# Design review: an antibody Fv on a HEAT repeat protein from Bacteroidales

The binder covers a surface made of helices and the loops between them. Much of it is acidic, with a nonpolar strip running alongside. The target is a HEAT repeat domain-containing protein from Bacteroidales, and the sequence used may be a single domain of it. The binder is an antibody Fv, with its heavy chain marked H: and its light chain L:. Structures and outcomes alike are computed, not measured: each verdict on binding is read from a modelled complex and how favorable its interface looks.

Target: MDYSKKLSDLESIVRSCLMTDEDISFCNKLLLMLTMSSGNPEWVENLCIEIIKSQRNIELRGLAITCIGHLARIHGKINHKNVLTALTSVMDNAELSGRAEDAISDIEMFVKK

Starting binder: VH: QVQLVQSGAEVKKPGSSVKVSCKASGYSFEYYNIHWVRQAPGQGLEWMGWINPYDDSTQYNEKFKGRVTITADKSTSTAYMELSSLRSEDTAVYYCARSSKYPFYWGQGTTVTVSS VL: DIQMTQSPSSLSASVGDRVTITCKASQNIRSFLAWYQQKPGKAPKSLISSASTLQSGVPSRFSGSGSGTDFTLTISSLQPEDFATYFCQQLKSSPKTFGQGTKVEIK

Numbering is sequential along each chain, not an antibody scheme. Residues without a prefix belong to the target.

In the starting model, H:Y31 and H:Y54 cover the nonpolar strip, touching L84 and, between them, T85, T88 and I104. Around them the binder meets acid: H:W50 and L:K96 at D92, L:R30 at E95, H:S100 at E101, H:K101 at E101 and D102, and H:S28 at E108. L:F32 packs against A94 and E95.

## Step 1. L:91, L to Y

The substitution is L to Y at position 91, in the third light-chain loop. It is predicted to be stabilizing for binding, and the variant becomes the parent. L:L91 only grazes A94, while L:Y91 packs against it. H:R98 also gains a salt bridge with E101. The larger aromatic ring probably fills space near A94 that leucine left open.

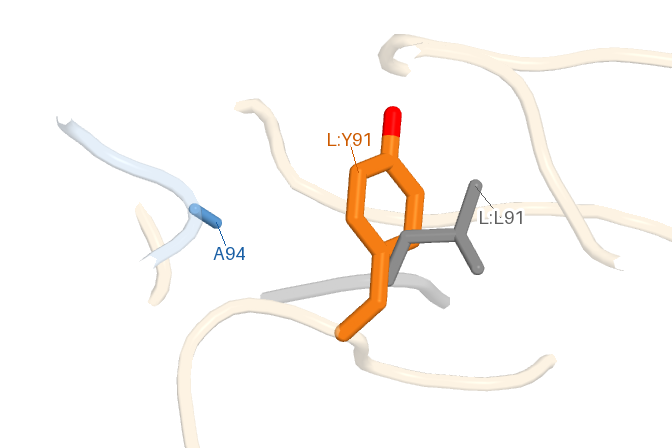
L to Y at L:91 beside the target's A94, with the old side chain in gray, the new one in orange and target residues in blue. In every panel, a dashed line is a polar contact in that particular model; some don't hold up in repeat predictions, and the text doesn't count them.

## Step 2. H:33, N to D

The substitution is N to D at position 33, in the first heavy-chain loop. The computed result is a severe setback, and the parent stands. H:N33 sits lightly against M91 and D92. With H:D33 the model no longer settles on a reliable placement, so no new contacts can be read. A likely reason is charge: the substitution puts a second acid beside D92.

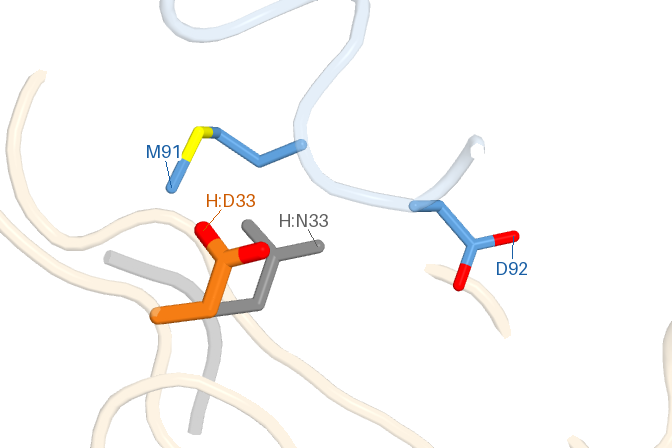
N to D at H:33 near the target's M91 and D92, with the variant laid onto the earlier design's pose.

## Step 3. H:32, Y to R

The substitution is Y to R at position 32, one residue earlier in the same loop. The variant is predicted to bind less strongly than the parent, which is kept. H:Y32 packs on M91 and E101. H:R32 forms salt bridges with E101 and E108, hydrogen-bonds to S105 and reaches I104, but the H:R98 salt bridge with E101 disappears. On contacts alone this looks like a gain, so they do not explain the result.

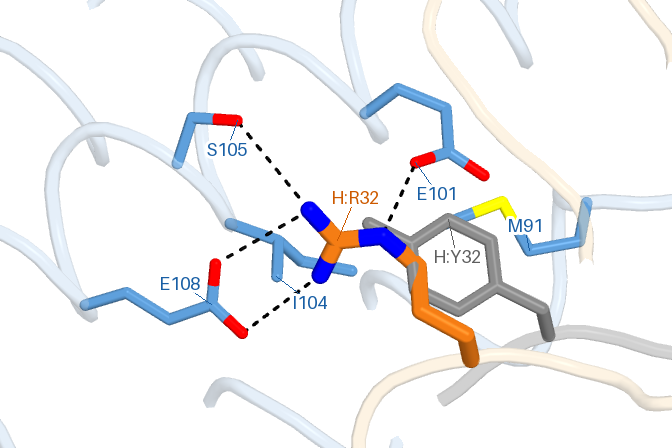
Y to R at H:32 among the target's M91, E101, I104, S105 and E108.

## Step 4. H:31, Y to E

The substitution is Y to E at position 31, also in the first heavy-chain loop. Target engagement is modelled as greatly reduced relative to the parent, which remains in place. H:Y31 lies across L84, T88, I104 and E108. H:E31 has no dependable modelled position. Glutamate gives up the aromatic ring that covered L84 and I104, and its negative charge is probably unwelcome near E108.

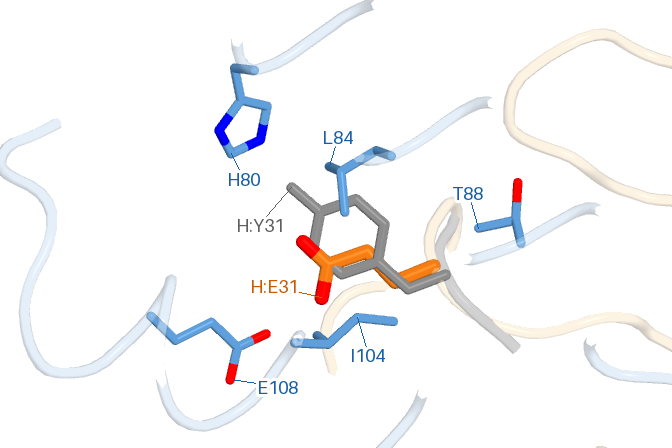
Y to E at H:31 near the target's H80, L84, T88, I104 and E108.

## Step 5. H:33, N to L

The substitution is N to L at position 33, the site of step 2. If it is introduced, binding to the target is expected to improve, and the variant is the new parent. H:L33 packs firmly on M91 and D92, where asparagine made only light contact. H:N52 also gains a hydrogen bond to the backbone of T88, although H:K101 loses its packing on E101. The likely benefit is a nonpolar side chain against M91.

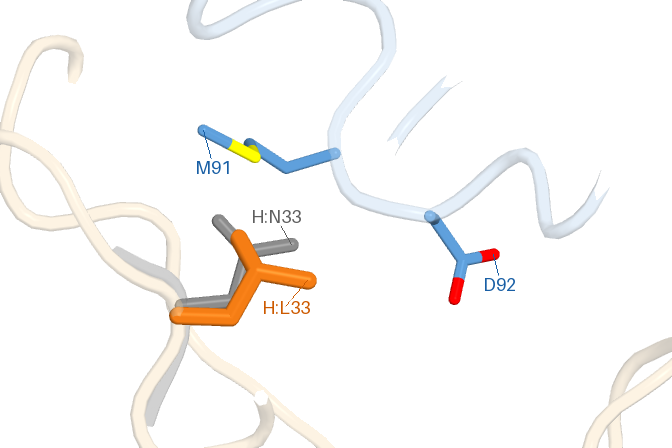
N to L at H:33 against the target's M91 and D92.

## Step 6. H:33, L to N; H:52, N to I; L:29, I to V

Three substitutions arrive together: L to N at H:33, N to I at H:52 and I to V at L:29. The set is predicted to be destabilizing for binding, and the parent is retained. H:N33 returns to a light touch on M91 and D92. H:I52 packs on T88 but loses the hydrogen bond to its backbone, while L:29 has no lasting contact either way. Step 5 tested position 33 alone, so losing H:L33 probably contributes; the other shares are unknown.

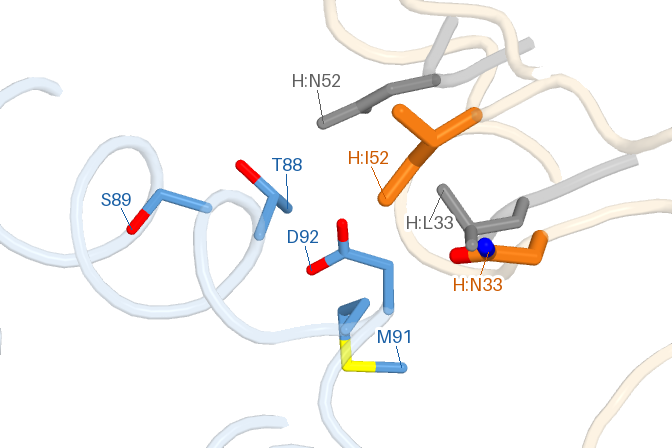
L to N at H:33 and N to I at H:52 near the target's T88, S89, M91 and D92.

## Step 7. H:100, S to H; H:101, K to Y; L:96, K to R

This step combines S to H at H:100, K to Y at H:101 and K to R at L:96. The computed summary is a large setback, so the parent does not change. In the parent, H:S100 hydrogen-bonds to E101, H:K101 forms a salt bridge with D102, and L:K96 forms one with D92. None of the three replacements has a trustworthy placement. Tyrosine cannot supply the positive charge that faced D102, which may matter, but the step cannot separate the three effects.

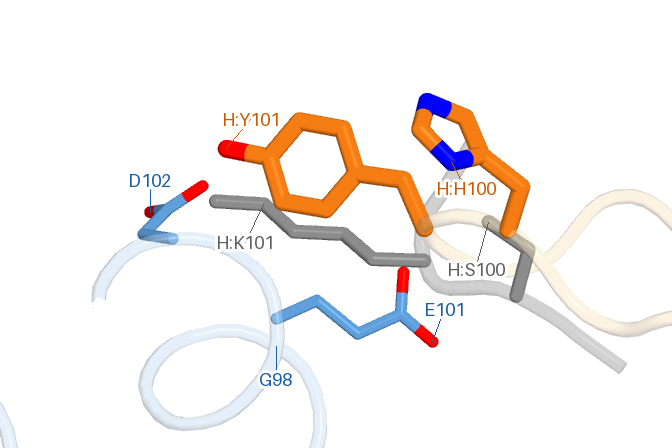
S to H at H:100 and K to Y at H:101 near the target's G98, E101 and D102.

## Step 8. H:50, W to Y; H:54, Y to D; L:92, K to H

The substitutions are W to Y at H:50, Y to D at H:54 and K to H at L:92. The variant is predicted to bind far less strongly than the parent, which carries on. H:Y50 keeps both the hydrogen bond and the packing at D92, and L:92 grazes A94 before and after. The visible loss is at H:54, where aspartate still reaches L84 but not T85 or T88. A small charged group probably covers this strip poorly, though the step does not isolate it.

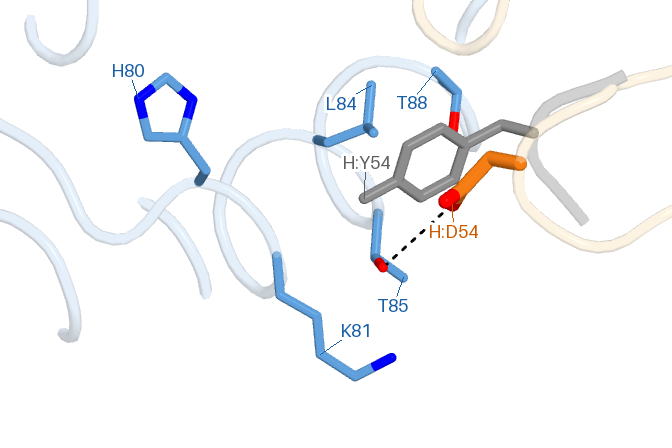
Y to D at H:54 near the target's H80, K81, L84, T85 and T88.

## Step 9. H:32, Y to H

The substitution is Y to H at position 32, revisiting the site of step 3. Target engagement is modelled as comparable to the parent, which is kept. H:Y32 packs on E101, and H:H32 only brushes it. The lighter contact carries no evident cost, which suggests that tyrosine's packing here is not critical.

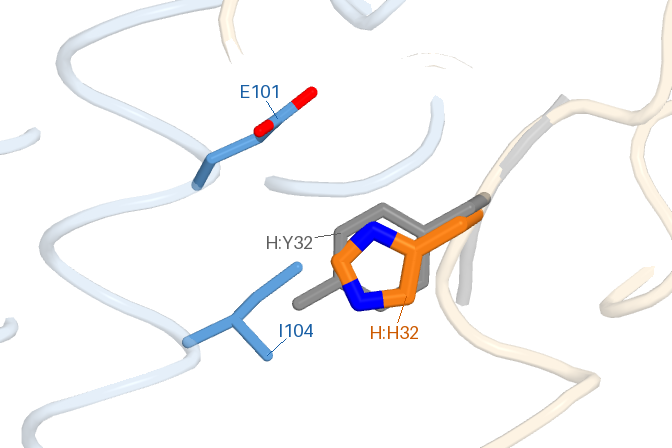
Y to H at H:32 near the target's E101 and I104.

## Step 10. H:54, Y to T

The substitution is Y to T at position 54, in the second heavy-chain loop. If it is introduced, binding to the target is expected to weaken, and the parent stays. H:Y54 packs on L84, T85 and T88. H:T54 merely skims the two threonines and misses L84, and the hydrogen bond from H:N52 to the T88 backbone goes too. Threonine is probably too small to cover the strip.

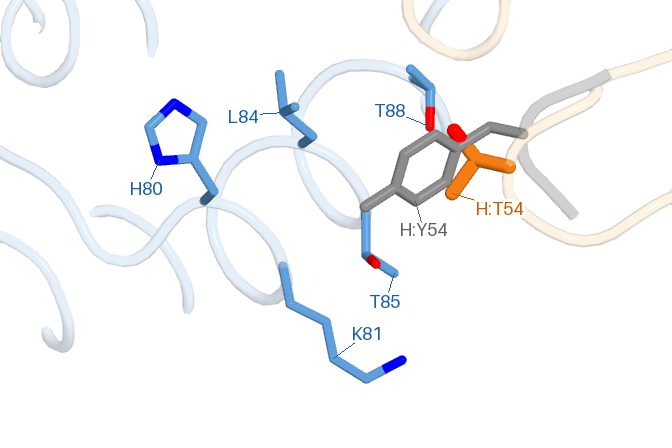
Y to T at H:54 near the target's H80, K81, L84, T85 and T88.

## Step 11. H:54, Y to F; H:102, Y to G; L:30, R to K

Three substitutions are made at once: Y to F at H:54, Y to G at H:102 and R to K at L:30. Together they are predicted to be stabilizing for binding, and the variant becomes the parent. H:F54 keeps the packing on L84, T85 and T88, and L:K30 keeps the salt bridge with E95. H:G102 gives up a faint contact with E101, and the H:S100 hydrogen bond to E101 is lost. The ring and the positive charge are both preserved, but the source of the gain cannot be assigned.

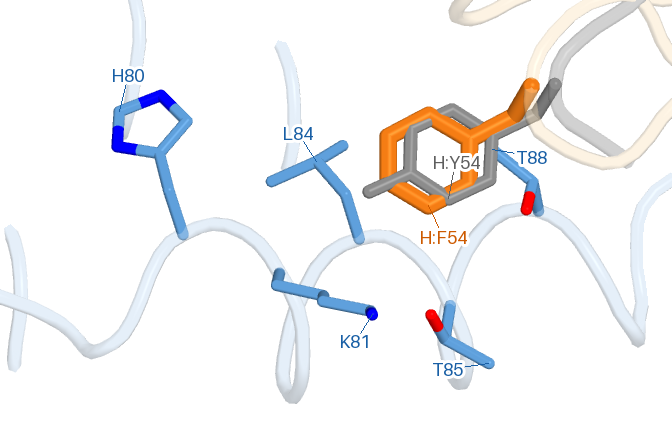
Y to F at H:54 near the target's H80, K81, L84, T85 and T88.

## Step 12. H:55, D to T

The substitution is D to T at position 55, beside H:F54. The computed summary is a neutral change, and the parent is not replaced. H:D55 has no stable contact, whereas H:T55 packs on T85. H:F54 also reaches K81, and H:S100 regains its hydrogen bond to E101. These added contacts bring no clear predicted gain.

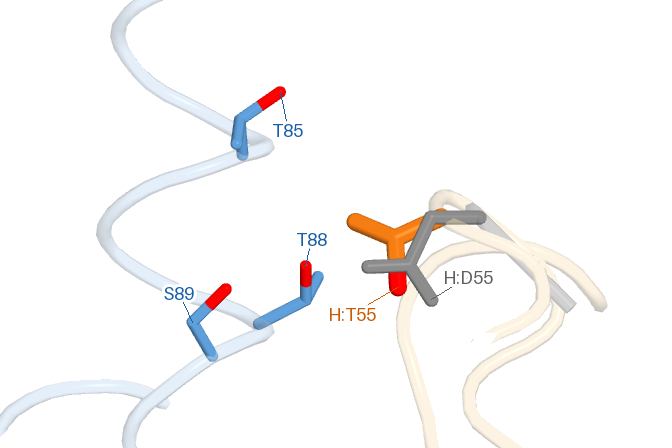
D to T at H:55 near the target's T85, T88 and S89.

## Step 13. H:53, P to A

The substitution is P to A at position 53, in the same loop. The variant is predicted to bind about as strongly as the parent, which stays. Neither side chain makes a lasting contact with the target, which fits the flat result. The H:S100 hydrogen bond to E101 reappears here too, again without a clear benefit.

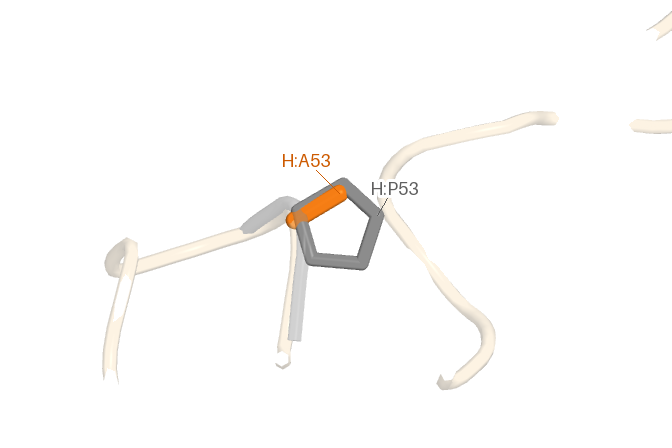
P to A at H:53, with no target residue close enough to be drawn.

## Step 14. H:30, E to Q; H:55, D to T; L:92, K to L

The substitutions are E to Q at H:30, D to T at H:55 and K to L at L:92. Target engagement is modelled as comparable to the parent, which is unchanged. H:30 grazes T88 before and after, and H:T55 lightly touches T85, T88 and S89. L:L92 forms a backbone-to-backbone hydrogen bond with A94. The contacts shift only modestly, though small opposing effects could be hidden in the set.

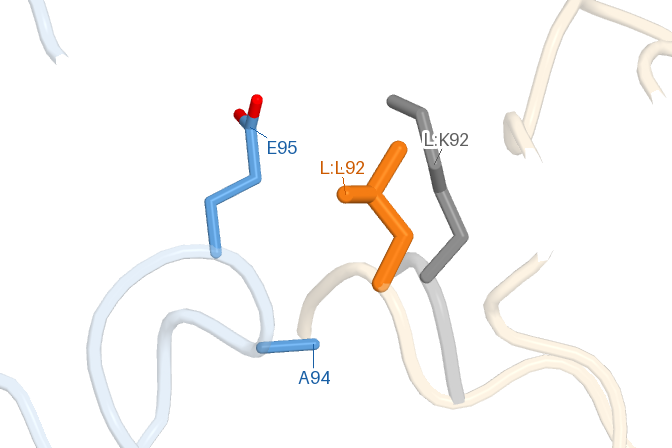
K to L at L:92 near the target's A94 and E95.

## Step 15. L:31, S to K

The substitution is S to K at position 31, in the first light-chain loop. If it is introduced, binding to the target is expected to stay about the same, and the parent holds. Neither serine nor lysine makes a steady contact. A positive charge probably helps little when it does not engage an acid.

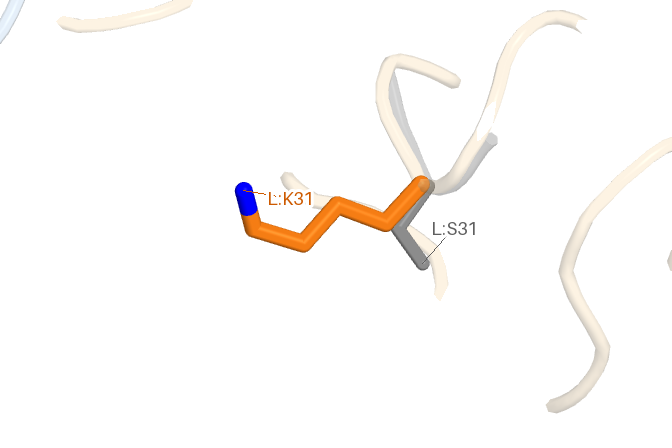
S to K at L:31, with no target residue close enough to be drawn.

## Step 16. H:54, F to W; H:101, K to N; L:32, F to S

The set is F to W at H:54, K to N at H:101 and F to S at L:32. It is predicted to be destabilizing for binding, and the parent is kept. H:W54 retains the packing on L84, T85 and T88 and adds K81 and a hydrogen bond to T85. H:N101 loses the salt bridge with D102, and L:S32 only grazes A94 where phenylalanine packed on A94 and E95. Those losses may outweigh the gains at H:54, but the substitutions are not separated.

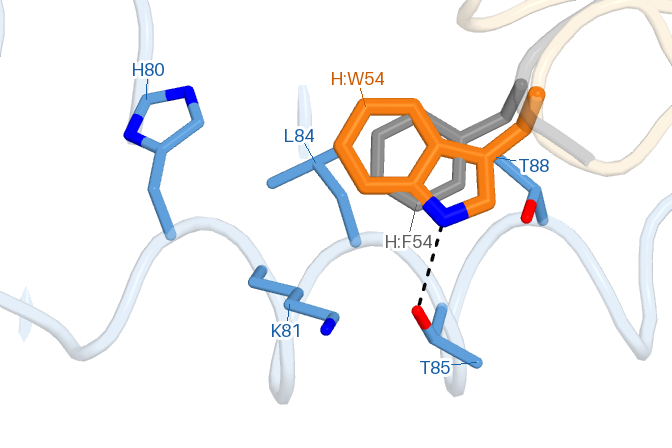
F to W at H:54 near the target's H80, K81, L84, T85 and T88.

## The resulting design

The best design overall is the variant from step 11, predicted to bind far better than the starting one. It carries L:Y91, H:L33, H:F54, H:G102 and L:K30.

Final binder: VH: QVQLVQSGAEVKKPGSSVKVSCKASGYSFEYYLIHWVRQAPGQGLEWMGWINPFDDSTQYNEKFKGRVTITADKSTSTAYMELSSLRSEDTAVYYCARSSKGPFYWGQGTTVTVSS VL: DIQMTQSPSSLSASVGDRVTITCKASQNIKSFLAWYQQKPGKAPKSLISSASTLQSGVPSRFSGSGSGTDFTLTISSLQPEDFATYFCQQYKSSPKTFGQGTKVEIK

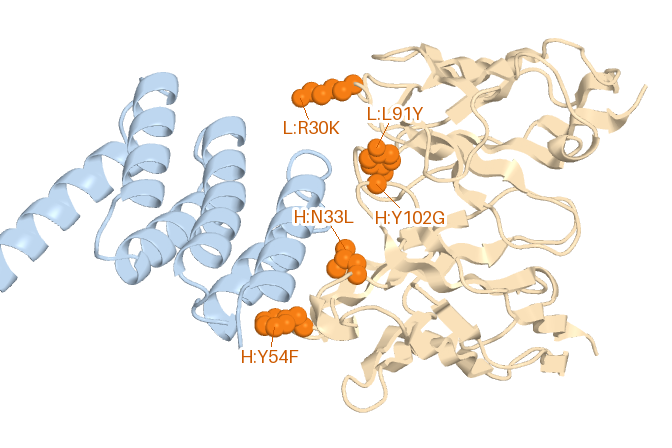
The whole final complex, with the target in pale blue, the binder in pale orange and the side chains that differ from the start as orange spheres.

## What this target wants from a binder

The predictions favor an aromatic cover over the nonpolar strip. At H:54, tyrosine and phenylalanine both pack well; threonine alone weakens the design, and aspartate appears in a much weaker set. Tryptophan remains unresolved because it was tested only in company. H:Y31 also looks important, although glutamate is the only alternative tried.

At H:33, a nonpolar side chain suits M91: leucine is favored over asparagine, and aspartate does badly beside D92.

The acidic rim calls for positive charge that actually engages it. Keep H:K101 facing E101 and D102, L:K96 facing D92, and lysine or arginine at L:30 facing E95. The case for H:K101 and L:K96 rests on their contacts and on combined substitutions, so it is suggestive only. The same caution applies to keeping L:F32 against A94 and E95.

H:32 accepts histidine but not arginine, despite arginine's extra salt bridges. H:53, H:55 and L:31 appear tolerant, and offer little leverage from the substitutions tried. Above all, avoid new acids at H:31 and H:33, avoid small side chains at H:54, and do not take a longer list of contacts as proof of a better binder.